User: The target is pyridoxamine 5'-phosphate oxidase from Nocardioides: MSIPVDVADLEQALADFGAGYLMTIGSGGRVKVVTVEPTVSDGVVVVSGPGKGTIANLAGNANVTLVFPPVLPKGFTLLVDGTAEAAGEDVRIAPSGAVLHRPAMHADGPPPPSSAGEQTDSCGNDCAPVTSTA
The starting minibinder is: DDDYIELLARYVVQYAKRNGIDISVVLDPDDDSFYIYAKDLDEAKFAIEEVISLMQELEEEER

Modelled complex:
């Protein structure tokens, strides 16, 4: 299940989450993953001191993704895509899109955050738990 | 939190092995981080999403 989040509402969406993972693209296309605690200032996501390896990656590729795991059991993961630039030891990310996601097996979890957009698409196969016999 | 990044990395390796996906992981202890070697960013993102969901499932099954 995926629910779009308007980037204008991102600050509210992040209030329901804690630490997340910043994914940056390095040389050879390898992806660096580091734990971060971002904040939002005037529609810009700010990551304090994610490390020199992360900052170095931005010189070659500014595309980044933030992934915030659910805080509540069976809750939503928040994914934020954007473009980033270094500001000293910090990183500033201009978000370009955000989505809340959870697998169909978690459909009995808590409701989406109030900042989530309305889900107008069909549920596909995630309206009922799929019982795995494996 | 340092335990979480290493745990996440280990679950990515297990995910790749269970699904026969050519993904490898290298820890970077200097930054408390890891590298994913995958086909592209989308494959790396999908792996992380799946592993996060799996970790949520394991926590719910409290032993």
């Amino acid at each position: 299940m995926s629910i779009p989040v308007d980037v204008a509402d991102l600050e509210q969406a992040l209030a329901d989450f804690g630490a997340g993972y910043l994914m940056t693209i390095g040389s050879g296309g390898r992806v660096k993953v580091v734990t971060v605690e971002p904040t939002v200032s005037d529609g810009v996501v700010v990551v304090s001191g994610p490390g020199k390896g992360t900052i170095a990656n931005l010189a070659g590729n500014a595309n980044v993704t933030l992934v915030f795991p659910p805080v509540l059991p069976k809750g939503f993961t928040l994914l934020v895509d954007g473009t980033a630039e270094a500001a000293g030891e910090d990183v500033r990310i201009a978000p370009s899109g955000a989505v809340l996601h959870r697998p169909a097996m978690h459909a009995d979890g808590p409701p989406p955050p109030s900042s989530a957009g309305e889900q107008t698409d069909s549920c596909g196969n995630d309206c009922a738990p799929v019982t795995s016999t494996a | 939190d340092d335990d979480y990044i290493e745990l996440l990395a280990r679950y990515v390796v297990q995910y790749a092995k269970r699904n026969g996906i050519d993904i490898s992981v290298v820890l970077d202890p200097d930054d408390d981080s890891f590298y994913i070697y995958a086909k592209d960013l989308d494959e790396a993102k999908f792996a992380i999403e799946e592993v996060i969901s799996l970790m949520q499932e394991l926590e719910e099954e409290e032993r």
Where do they meet?

Expert: The binder's second strand pairs with target Val31 and Val33, its second helix crosses the target's sheet near Met23 and Val67, and its first helix meets target Tyr21. Structures and binding outcomes here are all computed predictions, not measurements. Each design changes the parent, the best binder so far.

User: Do arginine in place of Tyr4 and aspartate in place of Glu49 leave affinity intact?

Expert: Predicted affinity actually increases, making this the parent. Position 4, in the first helix, only grazes target Tyr21 either way. In the second helix, the shorter Asp49 gives up packing on target Leu79 but gains a hydrogen bond to His101. Neither change can be credited alone.

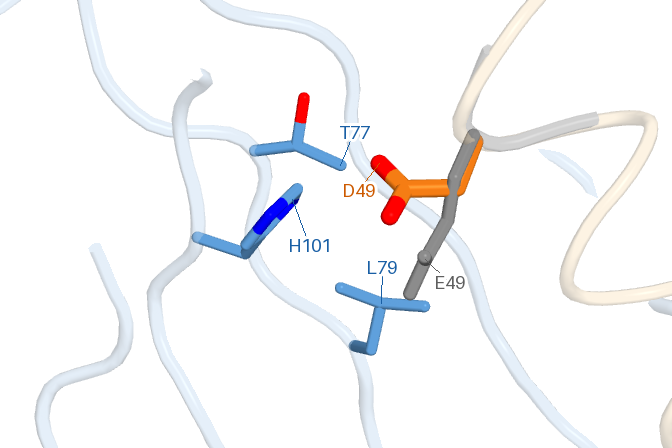
Aspartate in place of Glu49 near target Leu79 and His101, with the old side chain gray, the new orange and target residues blue. Dashes in these pictures mark polar contacts in a single prediction; the text counts only contacts that most of the models share.

User: True or false: alanine in place of Tyr35 would cost some binding.

Expert: True, predicted binding is lost. This strand tyrosine packs against target Arg30 and Lys32 and hydrogen-bonds to the lysine, whereas alanine hardly reaches them.

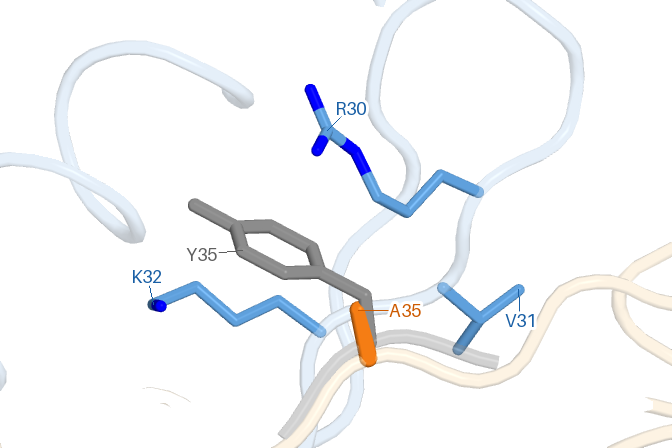
Alanine in place of Tyr35, beside target Arg30 and Lys32.

User: Is phenylalanine in place of Tyr35 an improvement?

Expert: No, modelled binding is about the same, so the parent stays. The hydrogen bond goes, but the ring still lies against target Arg30 and Lys32. Taken with alanine, this suggests that the ring matters more than the hydroxyl.

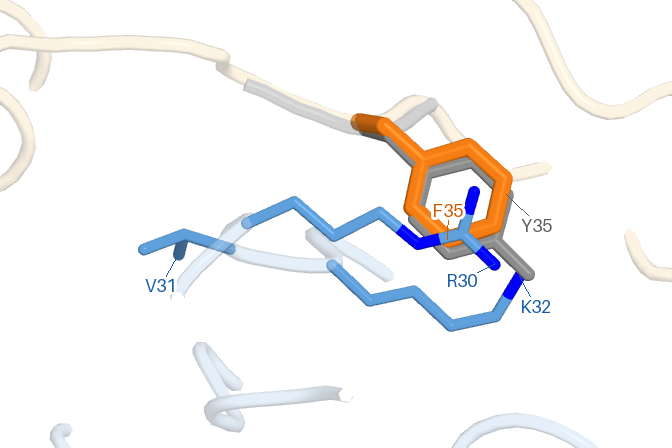
Phenylalanine in place of Tyr35, beside target Arg30 and Lys32.

User: Can tyrosine in place of Ile36 be regarded as beneficial?

Expert: No, it is predicted to be severely detrimental. Ile36 pairs its backbone with target Val31 and packs on Val33. With tyrosine, no reliable bound arrangement emerges, perhaps because the ring cannot fit beside the paired strands.

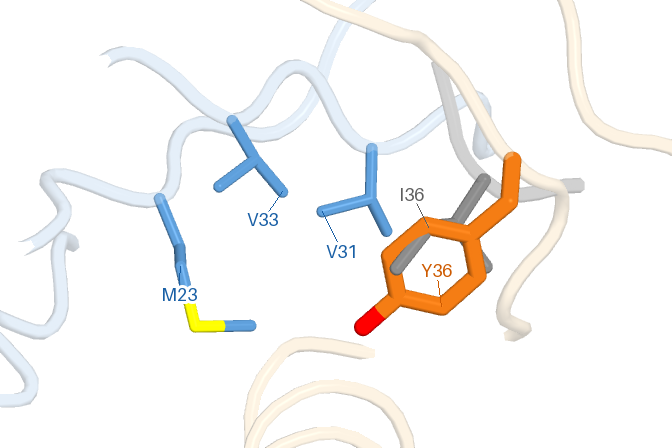
Tyrosine in place of Ile36, with target Met23, Val31 and Val33.

User: Will the target be bound less tightly with glutamate in place of Phe34 and aspartate in place of Leu41?

Expert: Yes, far less tightly in the prediction. Strand residue Phe34 rests on target Val33, and Leu41, in the second helix, on target Met23, Ile25 and Val31. The variant has no convincing placement. Burying charges against these nonpolar residues is probably costly, though either change could be responsible.

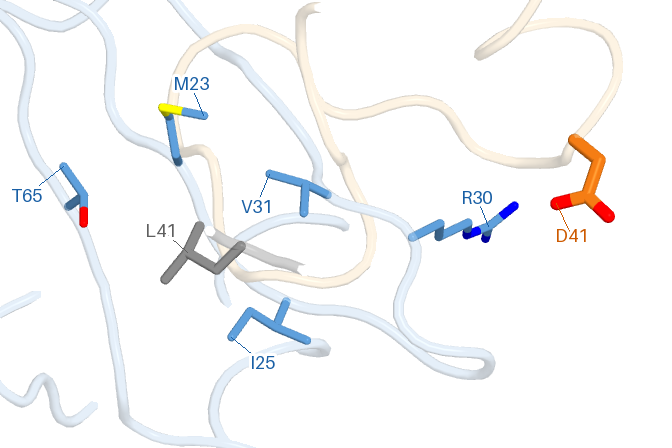
Aspartate in place of Leu41, laid onto the parent's pose near target Met23, Ile25 and Val31.

User: Is binding worse or better with phenylalanine in place of Leu41?

Expert: Better, as modelled, and this becomes the parent. Phenylalanine keeps leucine's contacts with target Met23, Ile25 and Val31 and also reaches Val64 and Thr65. The larger ring seems to cover this hydrophobic patch more fully.

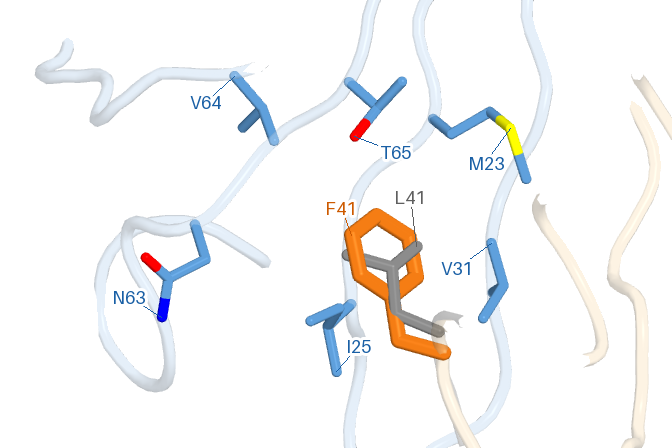
Phenylalanine in place of Leu41, among target Met23, Ile25, Val31, Val64 and Thr65.

User: Does affinity survive leucine in place of both Ala44 and Ile52?

Expert: No, predicted affinity drops sharply. Both sit in the second helix. Leu44 adds target Met23 to alanine's contact with Val31, and Leu52 keeps isoleucine's partners, target Tyr21, Val67 and Pro69. However, binder Phe41 loses target Val64, and binder Ile48 loses target Val67. Crowding may disturb the helix, but neither change is isolated.

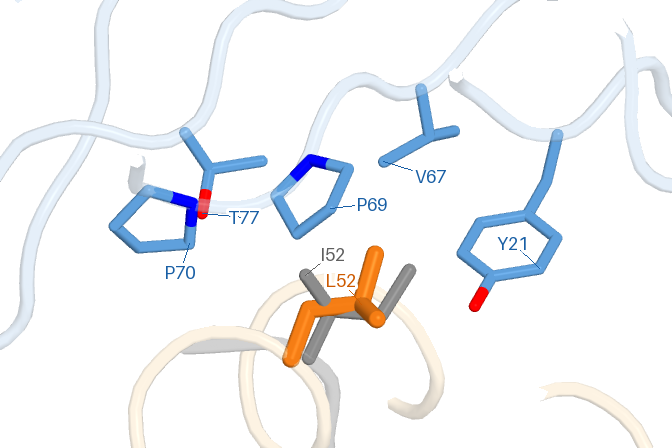
Leucine in place of Ile52, with target Tyr21, Val67 and Pro69.

User: True or false: glutamate in place of Asp32 would cost binding.

Expert: False, predicted binding is retained, and the parent stays. Either acid in this loop only brushes target Val34, so the extra length probably has little to act on.

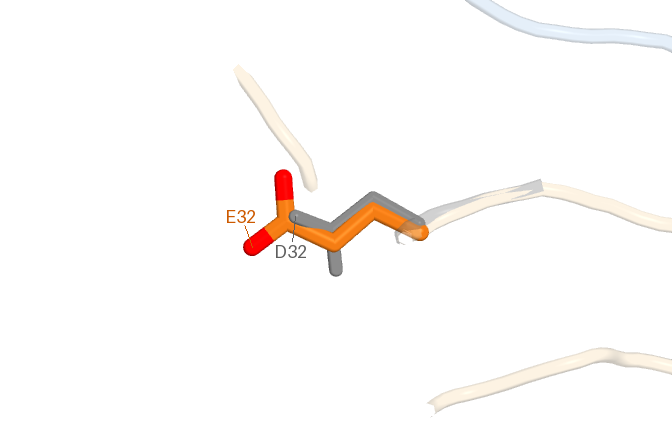
Glutamate in place of Asp32, with no target residue close enough to show.

User: Does arginine in place of Ile52 improve binding?

Expert: No, it is a predicted regression. Arginine gains a hydrogen bond to target Tyr21 and still packs there and on Pro69, but loses Val67. A long, charged side chain seems a poor substitute for compact nonpolar packing.

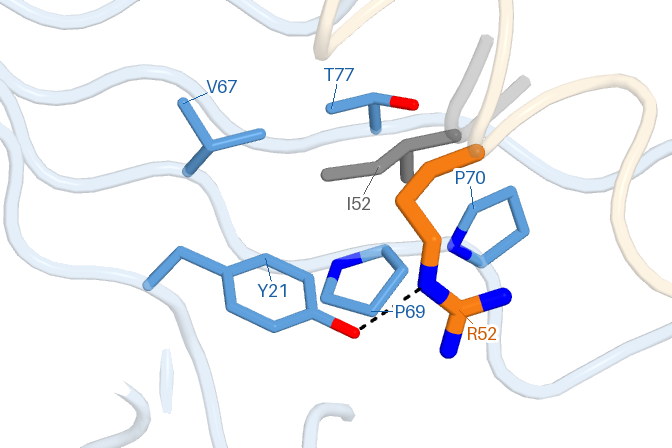
Arginine in place of Ile52, with target Tyr21, Val67 and Pro69.

User: Is proline in place of Ser33 beneficial?

Expert: No, it is highly detrimental to modelled binding. Serine packs on target Lys32 and Val34 and hydrogen-bonds to the lysine, while proline keeps only Val34. Its rigid ring and missing backbone NH may also distort the pairing strand.

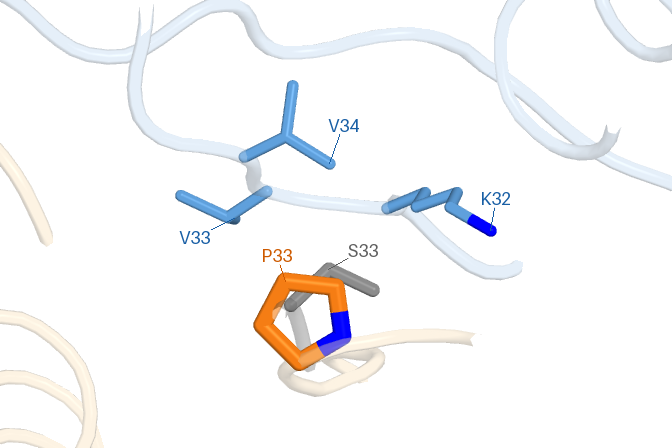
Proline in place of Ser33, beside target Lys32, Val33 and Val34.

User: Will the target be held less tightly with tryptophan in place of Ile52?

Expert: Yes, a looser hold is predicted. Tryptophan keeps target Tyr21 and Pro69 but trades Val67 for Pro70. Nearby, binder Ser53 and Leu54 lose contacts with target Thr77, Pro103 and Met105, suggesting that the bulk displaces this stretch of helix.

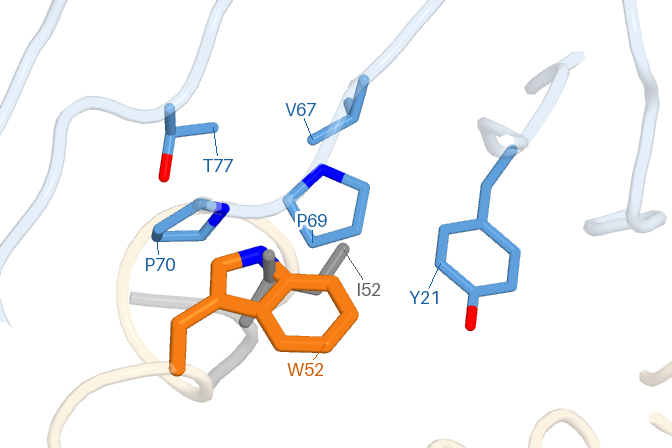
Tryptophan in place of Ile52, with target Tyr21, Val67, Pro69 and Pro70.

User: Is binding worse or better with leucine in place of Ile5?

Expert: Predicted binding is better, and this is the new parent. In the first helix, leucine keeps target Tyr21 and Val34 but drops Val33, while binder Asp31 gains a hydrogen bond to the backbone of target Gly53. These contacts do not clearly explain the gain, though leucine generally suits helices better.

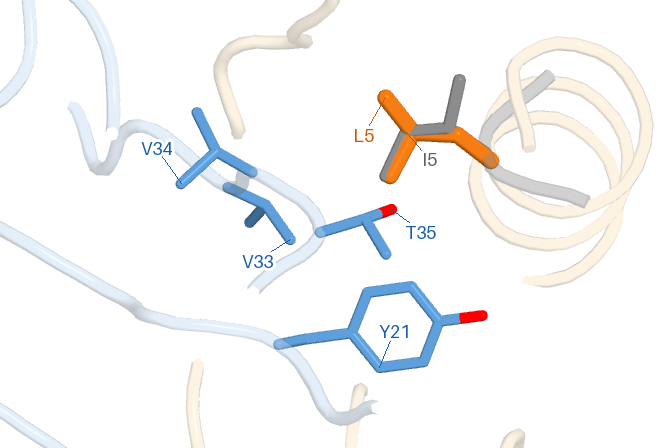
Leucine in place of Ile5, with target Tyr21, Val33 and Val34.

User: Does glutamine in place of Ser53 leave affinity intact?

Expert: No, computed affinity drops. Glutamine keeps serine's hydrogen bond to target Thr77 and packing on Pro103, and adds a bond to His106. But binder Leu54 loses target Pro103 and Met105, and binder Glu57 also loses that methionine. The added bond may not repay the lost packing along the second helix.

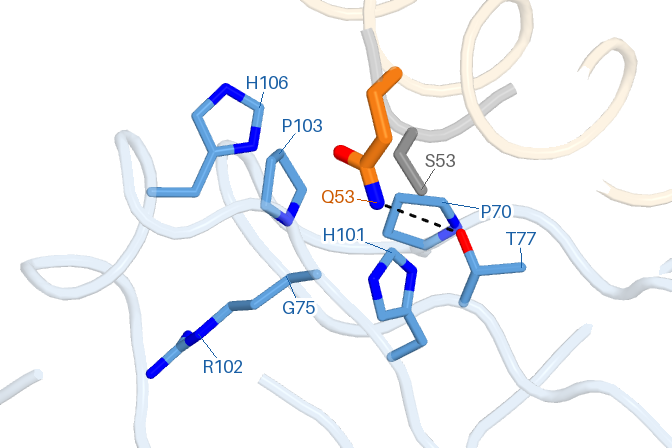
Glutamine in place of Ser53, with target Thr77, Pro103 and His106.

User: True or false: tyrosine in place of Leu8 would cost binding.

Expert: True, the predicted loss is large. Both residues pack on target Tyr21 from the first helix, and binder Asp31 loses its bond to target Gly53. That hardly explains so large a drop, but the ring may be too bulky here.

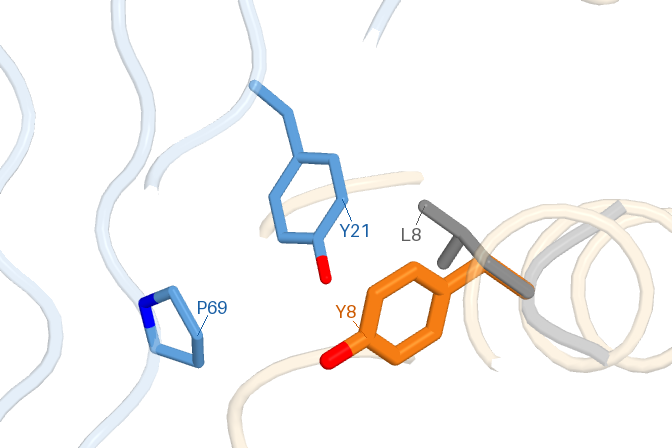
Tyrosine in place of Leu8, near target Tyr21 and Pro69.

User: Is threonine in place of Arg4 an improvement?

Expert: No, modelled binding regresses. Both only skim target Tyr21, so contacts do not account for it. Threonine's weaker preference for helices could contribute.

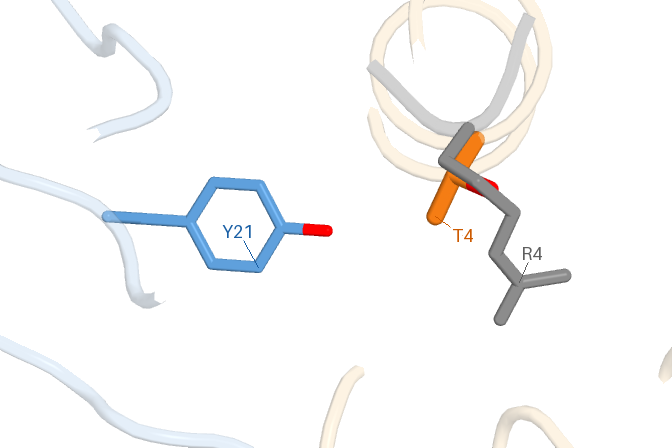
Threonine in place of Arg4, near target Tyr21.

User: Does glycine in place of Asp31 help engage the target?

Expert: No, it is predicted to be inconsequential, and the parent stays. This loop position loses its salt bridge to target Lys32 and its bond to Gly53, and binder Asp28 loses its own bridge to that lysine. These polar links appear dispensable, perhaps because water can replace them.

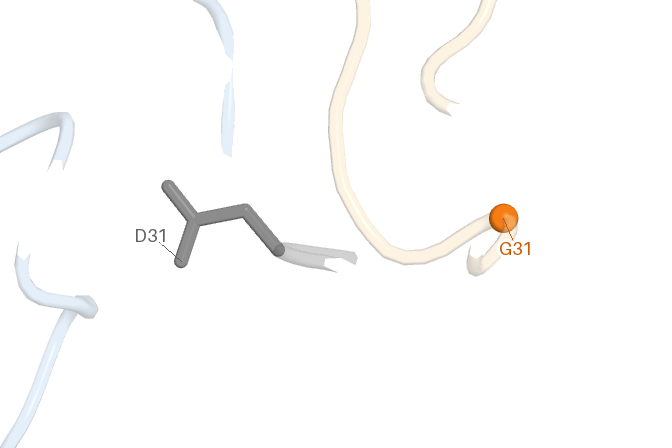
Glycine in place of Asp31, with the parent laid onto the new pose and no target residue close enough to show.

User: Will binding be less tight with glutamate in place of Leu5?

Expert: Yes, less tight in the model. Glutamate hydrogen-bonds to target Thr35 but abandons leucine's packing on Tyr21 and Val34, which suggests that nonpolar contact is worth more here.

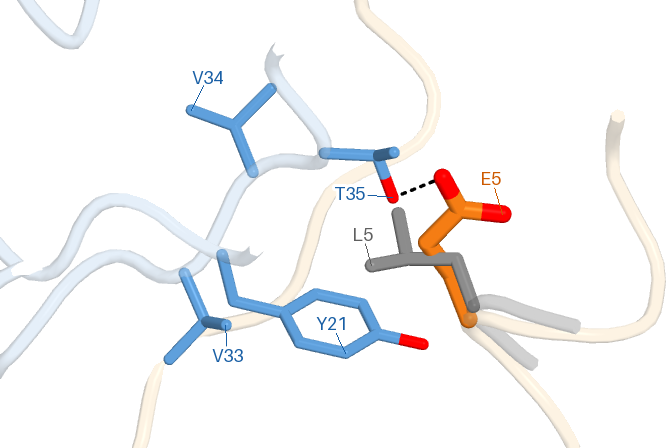
Glutamate in place of Leu5, with target Tyr21, Val34 and Thr35.

User: Is binding worse or better with leucine in place of both Phe34 and Ile48?

Expert: Worse, by prediction. Leu34 keeps the backbone pairing with target Val33 but loses the ring's packing on it. In the second helix, Leu48 keeps target Met23 and exchanges Val67 for Val33. Either change could loosen the hydrophobic fit.

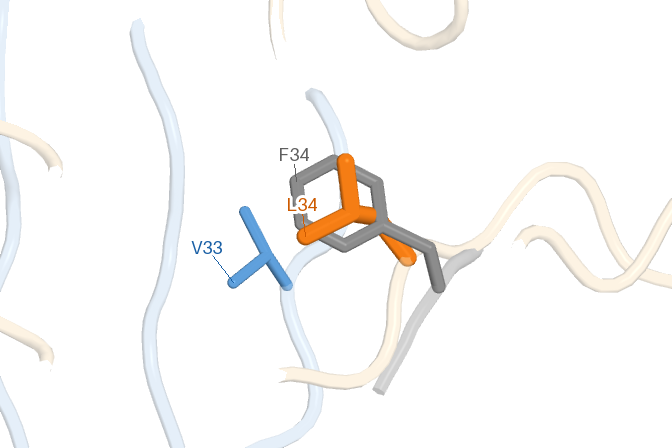
Leucine in place of Phe34, beside target Val33.

User: Which design is best overall?

Expert: The one carrying Arg4, Leu5, Phe41 and Asp49, which is predicted to bind far better than the start: DDDRLELLARYVVQYAKRNGIDISVVLDPDDDSFYIYAKDFDEAKFAIDEVISLMQELEEEER

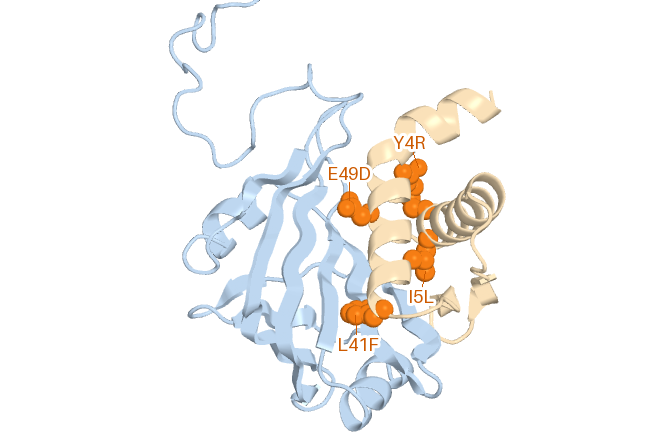
The final complex, with the target pale blue, the binder pale orange and side chains that differ from the start as orange spheres.

User: What does this target want from a binder?

Expert: The predictions favor a strand paired with target Val31 and Val33, flanked by closely fitted nonpolar side chains. On that binder strand, they favor Ser33, Ile36 and an aromatic ring at 35 against target Arg30 and Lys32. On the second helix, they favor Phe41 over the target's Met23 and Ile25 patch, Ile52 reaching target Val67, and the small Ser53. On the first, they favor Leu5 and Leu8 against target Tyr21, and arginine over threonine at 4. Binder Phe34, Ala44, Ile48 and Asp49 are worth keeping, though the evidence comes only from paired changes, while loop positions 31 and 32 appear tolerant.

They disfavor proline at 33, bulky rings at 8, 36 and 52, and charges on hydrophobic patches. An extra hydrogen bond that comes at the expense of packing tends to weaken predicted binding.